The target is a type II toxin-antitoxin system death-on-curing family toxin from Enterococcus.

Target sequence: MEDKINYFEKDHAIKEHDKIINISGGLHGIKDVGMLESMLEFIQNDLYYPSFLDKLNQLVGRTARFHIFMDGNKRTSIVLGAYFLKINGFTSDVIDYFIVEMENIIVLLVDRALTEEDFYDLLGLIISGAPYPESMQLVLYNAYTTFAENEKVRGEHKG

Starting binder sequence: SRKLELIRRIAEAHELHKSGDYEEFRRAVEEIEEEFGDEIAKFGQAMAAVFNFFARLADELER

Modelled complex:
Amino acid sequence: MEDKINYFEKDHAIKEHDKIINISGGLHGIKDVGMLESMLEFIQNDLYYPSFLDKLNQLVGRTARFHIFMDGNKRTSIVLGAYFLKINGFTSDVIDYFIVEMENIIVLLVDRALTEEDFYDLLGLIISGAPYPESMQLVLYNAYTTFAENEKVRGEHKG
Amino acid sequence: SRKLELIRRIAEAHELHKSGDYEEFRRAVEEIEEEFGDEIAKFGQAMAAVFNFFARLADELER
């Protein structure tokens, strides 16, 4: 199963992004094709990213945090991560769980309420199906309260 | 939007706890539990973990 990791190319990533924008609205298109190509090629480098988790973390994290696409980067990161899991033999149960959890967690990462190190650890727990240990539950509690405070401040701007 | 409402309710409860309004905090947590119930877990384990910590804090404040 982990002897060979299957990858996808930029054309698939662009196709999935276009689908997301067609549904949710926003700006179609890619800000930097070279950045997308480089990211998809670079995660294949076993020297820097030896494990599947390392590769998945970069794929999801870079798509969500960097302006690879004009819009929809968070949603696109989840969809591409789910596809990466799919082509590498993860079950639909794990993929569905990944999607549900990432909808909560990716916004915490982008808002910086969750550290990159804790995001990596959560991602590993999610794809393995392991329960969140008590220390990670506390991390999530603190991240969510920070995020909720940030959202309250944003929501208090008068419309 | 049920998820966004839950996040807002959590923020309100958190502010009550921070300000020392512990009876209002406990009541807010109870209202969230009554309104959302098992639905909280459907938003994912991350959301369930957050609310479980709120529930523990509320239990510690009252009997």
């Amino acid at each position: 199963m982990e002897d060979k990791i299957n990858y996808f190319e930029k054309d698939h990533a662009i196709k999935e992004h276009d689908k997301i924008i067609n549904i949710s609205g926003g700006l179609h298109g890619i800000k930097d094709v070279g950045m997308l190509e480089s990211m998809l090629e670079f995660i294949q480098n076993d020297l820097y990213y030896p494990s599947f988790l390392d590769k998945l973390n970069q794929l999801v994290g870079r798509t969500a945090r960097f302006h690879i696409f004009m819009d929809g980067n968070k949603r696109t990161s989840i969809v591409l991560g789910a596809y990466f899991l799919k082509i590498n033999g993860f079950t639909s149960d794990v993929i569905d769980y990944f999607i549900v959890e990432m909808e909560n967690i990716i916004v915490l990462l982008v808002d910086r309420a969750l550290t990159e190190e804790d995001f990596y650890d959560l991602l590993g727990l999610i794809i393995s199906g392991a329960p969140y240990p008590e220390s990670m539950q506390l991390v999530l509690y603190n991240a969510y309260t920070t995020f909720a405070e940030n959202e309250k401040v944003r929501g208090e701007h008068k419309g | 939007s049920r998820k966004l409402e839950l996040i807002r309710r959590i923020a309100e409860a958190h502010e009550l706890h921070k300000s020392g309004d512990y009876e209002e905090f406990r009541r807010a947590v109870e209202e969230i539990e009554e309104e959302f119930g098992d639905e909280i877990a459907k938003f994912g384990q991350a959301m369930a973990a957050v609310f479980n910590f709120f529930a523990r804090l509320a239990d510690e404040l009252e009997r």

All structures and binding outcomes described here are computed predictions, not measurements.

Round 1. Does p.Met47Ser leave the binder's affinity intact?

Result: No, predicted affinity drops. In the parent, the best design so far, Met47 in helix 4 lies against target Tyr144. With serine, the binder has no reliable placement on the target. A short, polar side chain probably cannot replace methionine's long, nonpolar contact with the ring.

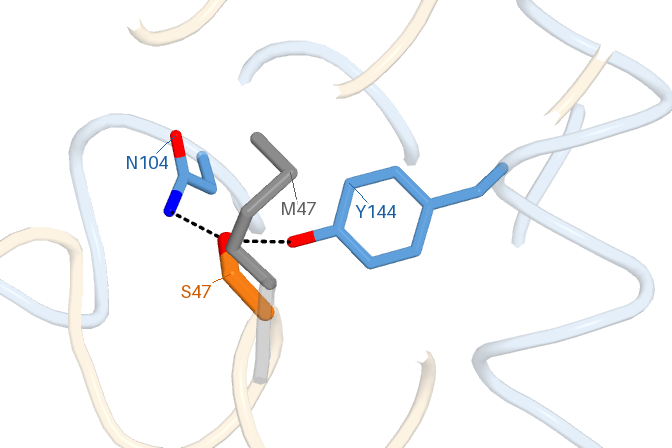
The p.Met47Ser swap beside target Asn104 and Tyr144, with the old side chain gray, the new one orange and target residues blue. Only one of the repeated predictions is pictured each time, with dashes for its possible hydrogen bonds; the description keeps to bonds found in a majority of the models.

Round 2. Is binding gained or reduced with p.Phe43Val?

Result: Reduced, as modelled. Binder Phe43, in helix 3, hydrogen-bonds through its backbone to target Asn104, and the valine variant's position is uncertain. Valine has the same backbone groups, so the cause may be indirect: its branched side chain suits helices less well and could shift that backbone.

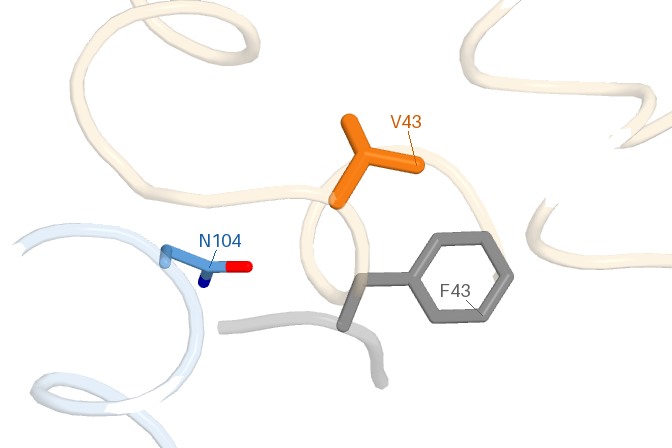
The p.Phe43Val variant overlaid on the parent's pose, near target Asn104.

Round 3. Would you expect p.Val50Trp to help this binder engage the target?

Result: No, predicted engagement is about the same, and the parent stays. Binder Val50, in helix 4, nestles against target Leu140, Tyr141 and Tyr144. Tryptophan keeps the tyrosines and reaches Thr145 and Ala148 but leaves Leu140, while binder His14 loses touch with Thr145. The gains and losses appear to cancel.

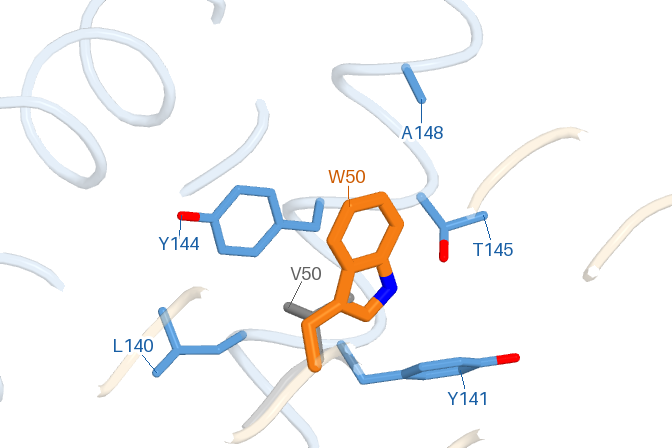
The p.Val50Trp swap among target Leu140, Tyr141, Tyr144, Thr145 and Ala148.

Round 4. If you tried p.Ala11Val, what outcome for binding would you anticipate?

Result: Essentially no predicted change, so the swap is not kept. Binder Ala11, in helix 1, only grazes target Ala148, whereas valine rests against it. Binder Glu15 also gains a salt bridge to target Lys152, and binder Gln45 a hydrogen bond to the backbone of target Tyr132. Extra contacts do not necessarily make a better design.

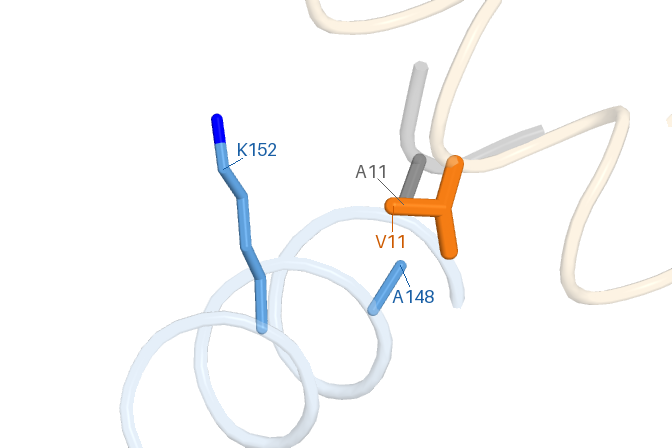
The p.Ala11Val swap with target Ala148 and Lys152.

Round 5. Does affinity stay intact with p.Lys3Gln + p.Met47Ile?

Result: No, computed affinity falls. The parent's Lys3, in helix 1, hydrogen-bonds to target Asn104, and its Met47 contacts target Tyr144. The variant finds no convincing pose. Glutamine is shorter than lysine and uncharged, and isoleucine is stiffer than methionine, so either swap could be responsible.

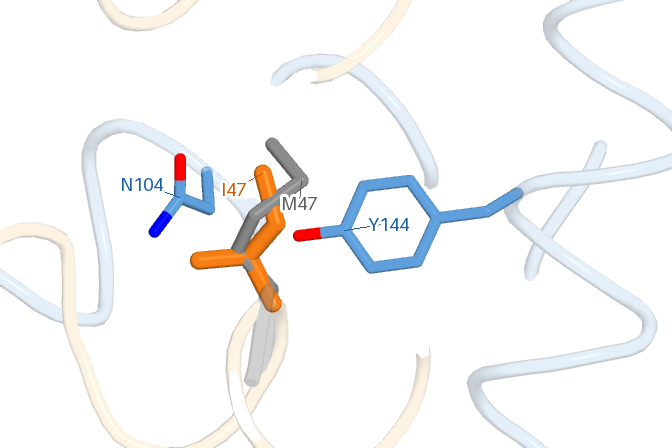
The p.Met47Ile swap beside target Asn104 and Tyr144.

Round 6. Is binding gained or reduced with p.Lys3Tyr?

Result: Reduced, according to the prediction. With tyrosine in place of the binder lysine that bonds to target Asn104, the complex becomes uncertain. Tyrosine can donate a hydrogen bond too, but its rigid ring may be unable to place the donor where flexible lysine does.

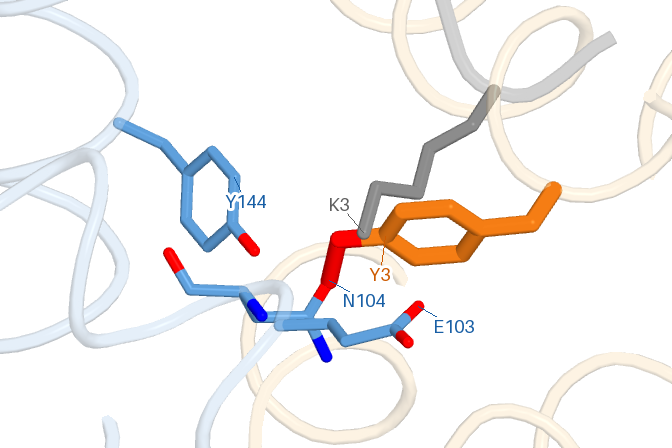
The p.Lys3Tyr swap near target Glu103, Asn104 and Tyr144.

Round 7. Would you expect p.His14Asp + p.Phe54Leu to help the binder engage?

Result: Yes, predicted binding improves greatly, and this variant becomes the parent. In binder helix 1, His14 leans on target Thr145. Aspartate keeps that contact and also packs against and hydrogen-bonds to target Tyr141, despite lying near the like-charged target Glu149. In helix 4, Leu54 contacts Tyr141 as phenylalanine did. The new hydrogen bond is a plausible contributor, but this round cannot divide the credit between the swaps.

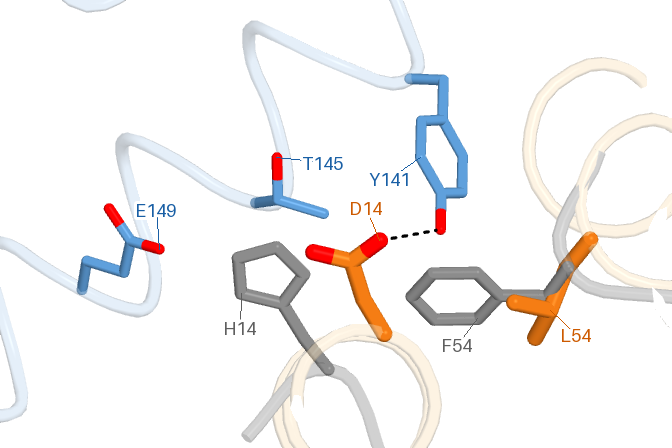
The p.His14Asp + p.Phe54Leu swaps with target Tyr141, Thr145 and Glu149.

Round 8. What would you anticipate for binding with p.Lys42Met + p.Val50Lys?

Result: A steep predicted decline. The parent's Lys42, in helix 3, only brushes target Val100, while its Val50 sits against target Leu140, Tyr141 and Tyr144. The variant cannot be placed with confidence. Putting a charge into that largely nonpolar patch is the likelier problem, though neither swap is tested alone.

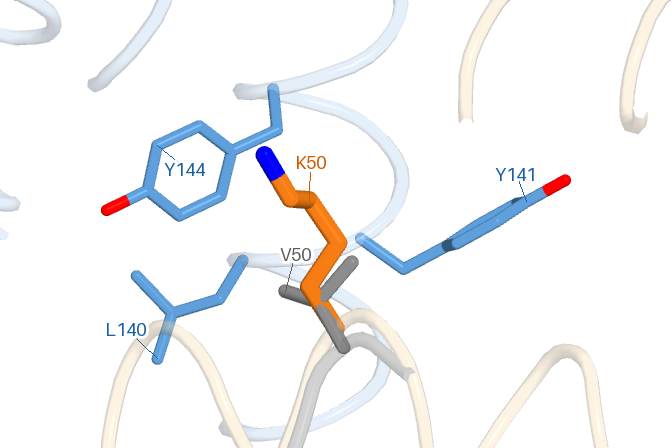
The p.Val50Lys swap facing target Leu140, Tyr141 and Tyr144.

Round 9. Does p.Ala49Gly leave affinity intact?

Result: No, modelled affinity drops. Binder Ala49, in helix 4, rests its methyl group on target Gln137, which glycine scarcely reaches. Binder Ala46 also loses its contact with target Leu140. Glycine removes packing surface and tends to loosen helices, and both effects may matter.

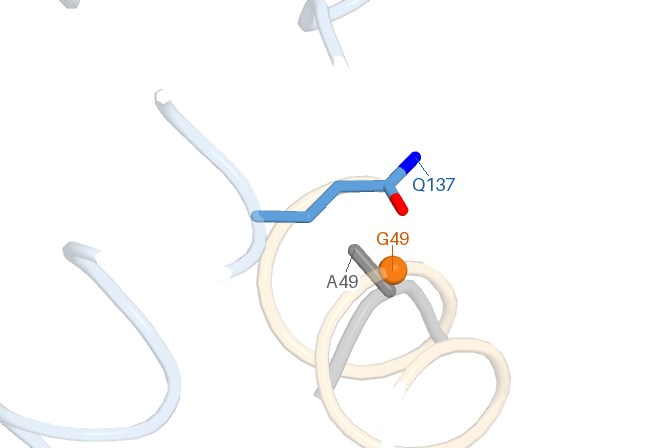
The p.Ala49Gly swap beside target Gln137.

Round 10. Is binding gained or reduced with p.Lys3Leu?

Result: Reduced, in the prediction. Leucine still touches target Asn104 but cannot make lysine's hydrogen bond. New contacts do not compensate: binder Leu4 meets target Phe147, binder Ala46 meets target Ile105, and binder Gln45 hydrogen-bonds to target Tyr97. Together with the tyrosine result, this suggests that position 3 benefits from a long, flexible, positively charged donor.

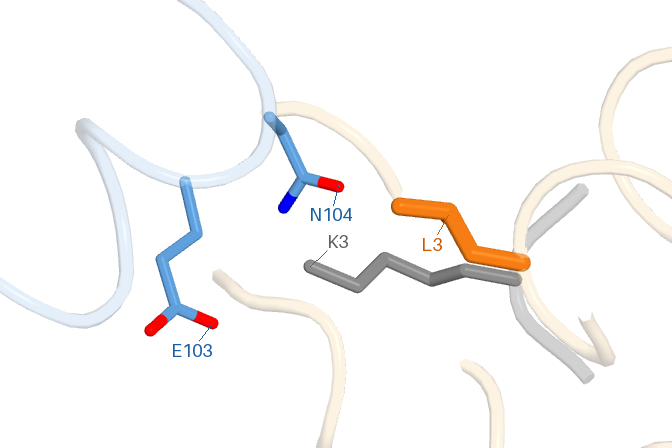
The p.Lys3Leu swap near target Glu103 and Asn104.

Round 11. Would you expect p.Gln45Ala to help the binder engage the target?

Result: Yes, it is predicted to help, and the swap joins the parent. Binder Gln45, at the start of helix 4, lies against target Tyr97 and Tyr132 and hydrogen-bonds through its backbone to target Glu101. Alanine preserves all of this, so the contacts do not explain the gain. Its strong helix preference and lack of a flexible side chain to immobilize may contribute.

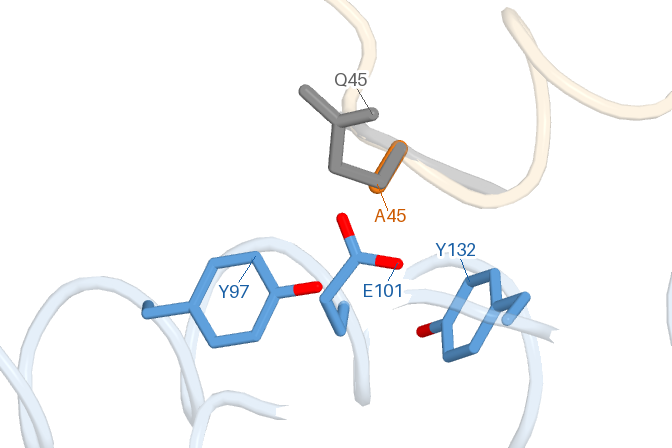
The p.Gln45Ala swap among target Tyr97, Glu101 and Tyr132.

Round 12. If you tried p.Asp14Leu, what outcome would you anticipate?

Result: A large decline in predicted binding. Binder Asp14 hydrogen-bonds to target Tyr141 and packs against it and Thr145. Leucine has a similar branched shape but no polar tip, and the variant has no dependable pose. This supports a role for the hydrogen bond, though it does not show how much of the round 7 gain comes from aspartate.

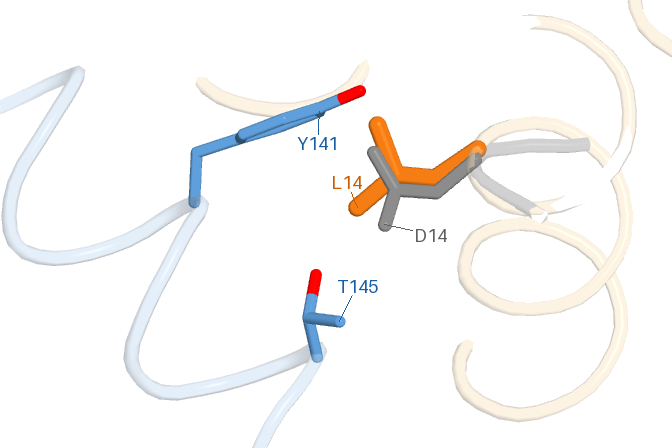
The p.Asp14Leu swap beside target Tyr141 and Thr145.

Round 13. Does the binder's affinity survive p.Ala46Arg?

Result: No, predicted affinity drops sharply. Binder Ala46, in helix 4, touches target Leu140 while its backbone hydrogen-bonds to target Glu101. With arginine, the binder's placement is unresolved. A long, charged side chain probably cannot fit this close, nonpolar spot without pushing the helix away.

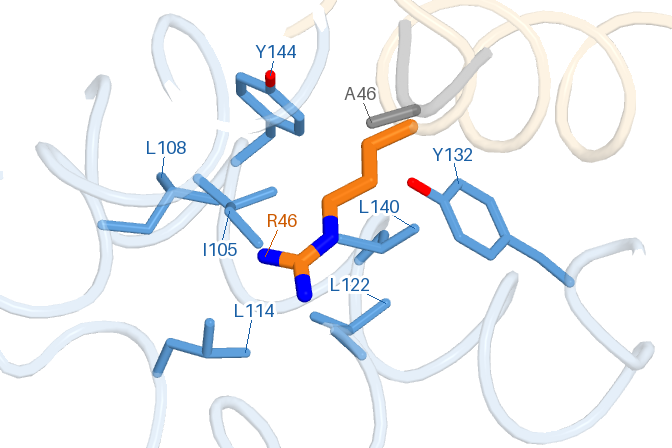
The p.Ala46Arg variant overlaid on the parent's pose, with target Ile105, Leu108, Leu114, Leu122, Tyr132, Leu140 and Tyr144.

Round 14. Is binding gained or reduced with p.Arg56Asn?

Result: Neither; predicted binding is about the same, and the parent keeps arginine. Binder Arg56, in helix 4, forms a salt bridge with target Glu134, whereas asparagine makes no lasting contact with the target. The bridge seems to add little, perhaps because water competes for both charges.

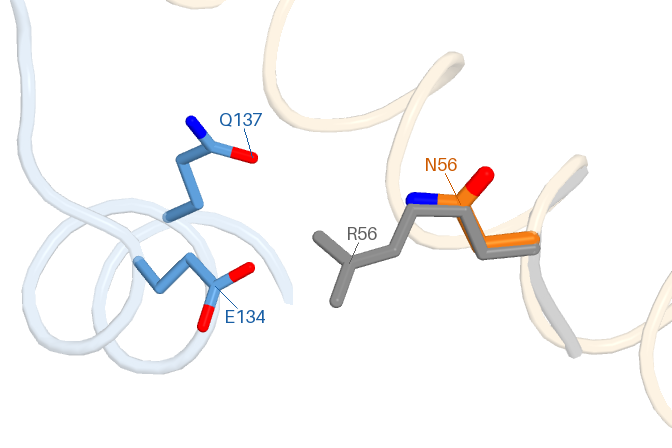
The p.Arg56Asn swap near target Glu134 and Gln137.

Round 15. Would you expect p.Gly44Phe + p.Phe53Leu to help engagement?

Result: No, the pair is predicted to hinder it severely. Binder Gly44, in the loop before helix 4, skims target Val100, Glu101 and Asn104, and binder Phe53, in that helix, packs against target Leu138 and Tyr141. No trustworthy pose emerges for the variant. A ring at 44 may crowd the turn, and losing the ring at 53 may weaken packing, but the effects cannot be separated.

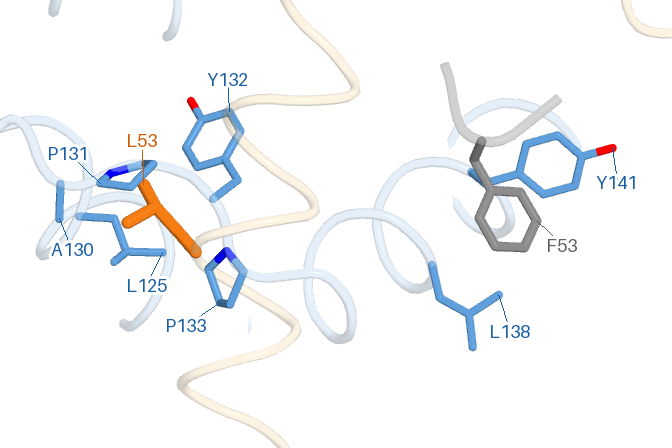
The p.Phe53Leu swap overlaid on the parent's pose, with target Leu125, Ala130, Pro131, Tyr132, Pro133, Leu138 and Tyr141.

Round 16. What outcome would you anticipate from p.Val50Ile + p.Leu54Trp?

Result: A large computed decline in binding. Binder Val50 and Leu54, a helical turn apart, both contact target Tyr141, and Val50 also meets Leu140 and Tyr144. Enlarging both leaves the pose in doubt. Crowding around Tyr141 is possible, but an earlier parent tolerates tryptophan at 50, so bulk at that position alone is an unconvincing explanation.

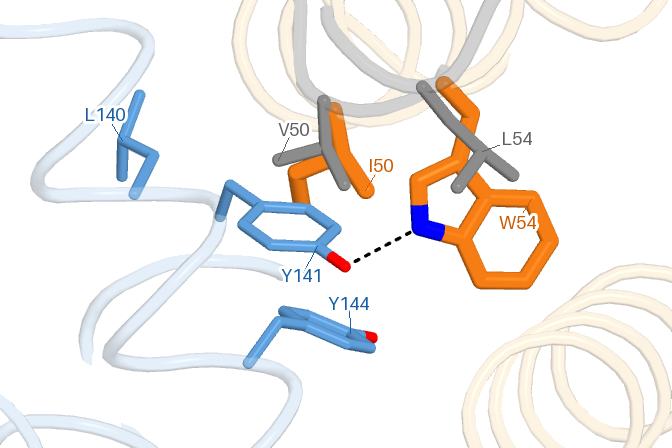
The p.Val50Ile + p.Leu54Trp swaps with target Leu140, Tyr141 and Tyr144.

Round 17. Does p.Ile10Leu + p.Met47Leu leave affinity intact?

Result: No, modelled affinity falls a long way. In binder helix 1, Ile10 grazes target Tyr141, while Leu10 has no consistent contact. Binder Leu47 keeps methionine's contact with target Tyr144 and adds Asn104, and binder Glu15 gains a salt bridge to target Lys152. However, binder Ile7, Val50 and Arg56 lose their respective links to target Tyr144, Leu140 and Glu134. The scattered losses suggest a shifted fit, which either swap could cause.

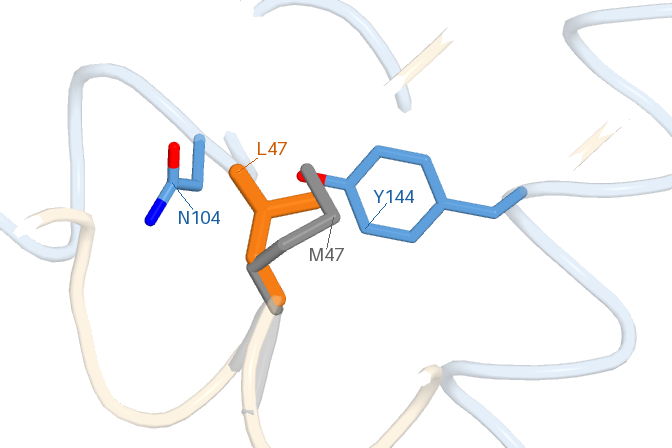
The p.Met47Leu swap beside target Asn104 and Tyr144.

Round 18. Is binding gained or reduced with p.Val50Ala?

Result: Gained, as predicted, and the swap is carried forward. Alanine reaches the same target residues as valine, Leu140, Tyr141 and Tyr144, and binder Ile10 now packs properly against Tyr141. The smaller, helix-friendly residue may let the binder settle more snugly. Size is not a simple rule here, since tryptophan, with different contacts, is about neutral in round 3.

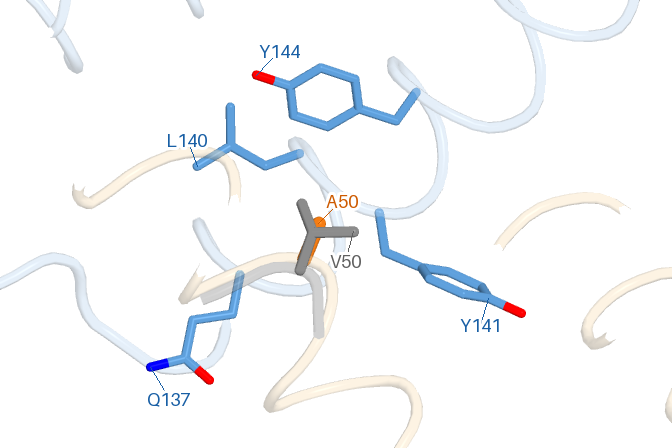
The p.Val50Ala swap among target Gln137, Leu140, Tyr141 and Tyr144.

Round 19. Would you expect p.Ile7Tyr + p.Ala49His to help the binder engage?

Result: No, predicted engagement is far worse. In binder helix 1, Tyr7 touches target Tyr144, Phe147 and Ala148 just as isoleucine does. Binder His49 retains alanine's contact with target Gln137, adds a hydrogen bond to it and reaches target Tyr132. These contacts do not account for the decline, though either larger side chain might strain the fit.

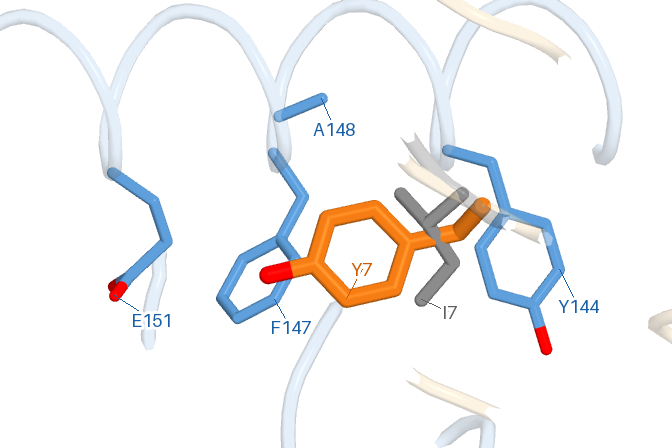
The p.Ile7Tyr swap with target Tyr144, Phe147, Ala148 and Glu151.

The best design overall comes from round 18 and carries p.His14Asp + p.Gln45Ala + p.Phe54Leu + p.Val50Ala. Its predicted binding is far better than the starting binder's, and its interface is modelled with confidence.

Final binder sequence: SRKLELIRRIAEADELHKSGDYEEFRRAVEEIEEEFGDEIAKFGAAMAAAFNFLARLADELER

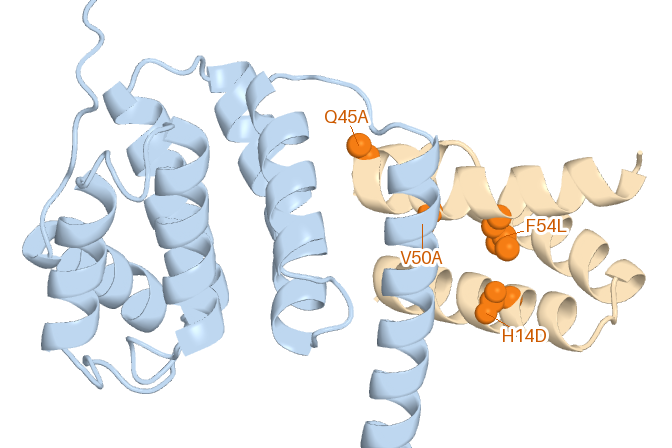
The whole final complex, with the target pale blue, the binder pale orange and side chains that differ from the start as orange spheres.

So what does this target want from a binder? The predictions favor close nonpolar packing around target Leu140, Tyr141 and Tyr144. Binder helix 4 supplies it with small alanines at 45, 46, 49 and 50, a flexible Met47 against Tyr144, and Phe53 and Leu54 against Tyr141. Helix 1 adds Ile7 and Ile10, although these and the residues at 53 and 54 are only varied in pairs.

They also favor a few well-placed hydrogen bonds: binder Asp14 to target Tyr141, binder Lys3 and the Phe43 backbone to target Asn104, and the backbone of binder residues 45 and 46 to target Glu101. Positions 11 and 56 appear more forgiving.

The changes to avoid, by these predictions, are leucine at 3 or 14, tyrosine at 3, valine at 43, arginine at 46, serine at 47, glycine at 49 and probably a charge at 50. On this surface, the models favor small side chains that preserve the fit over larger ones that merely add contacts.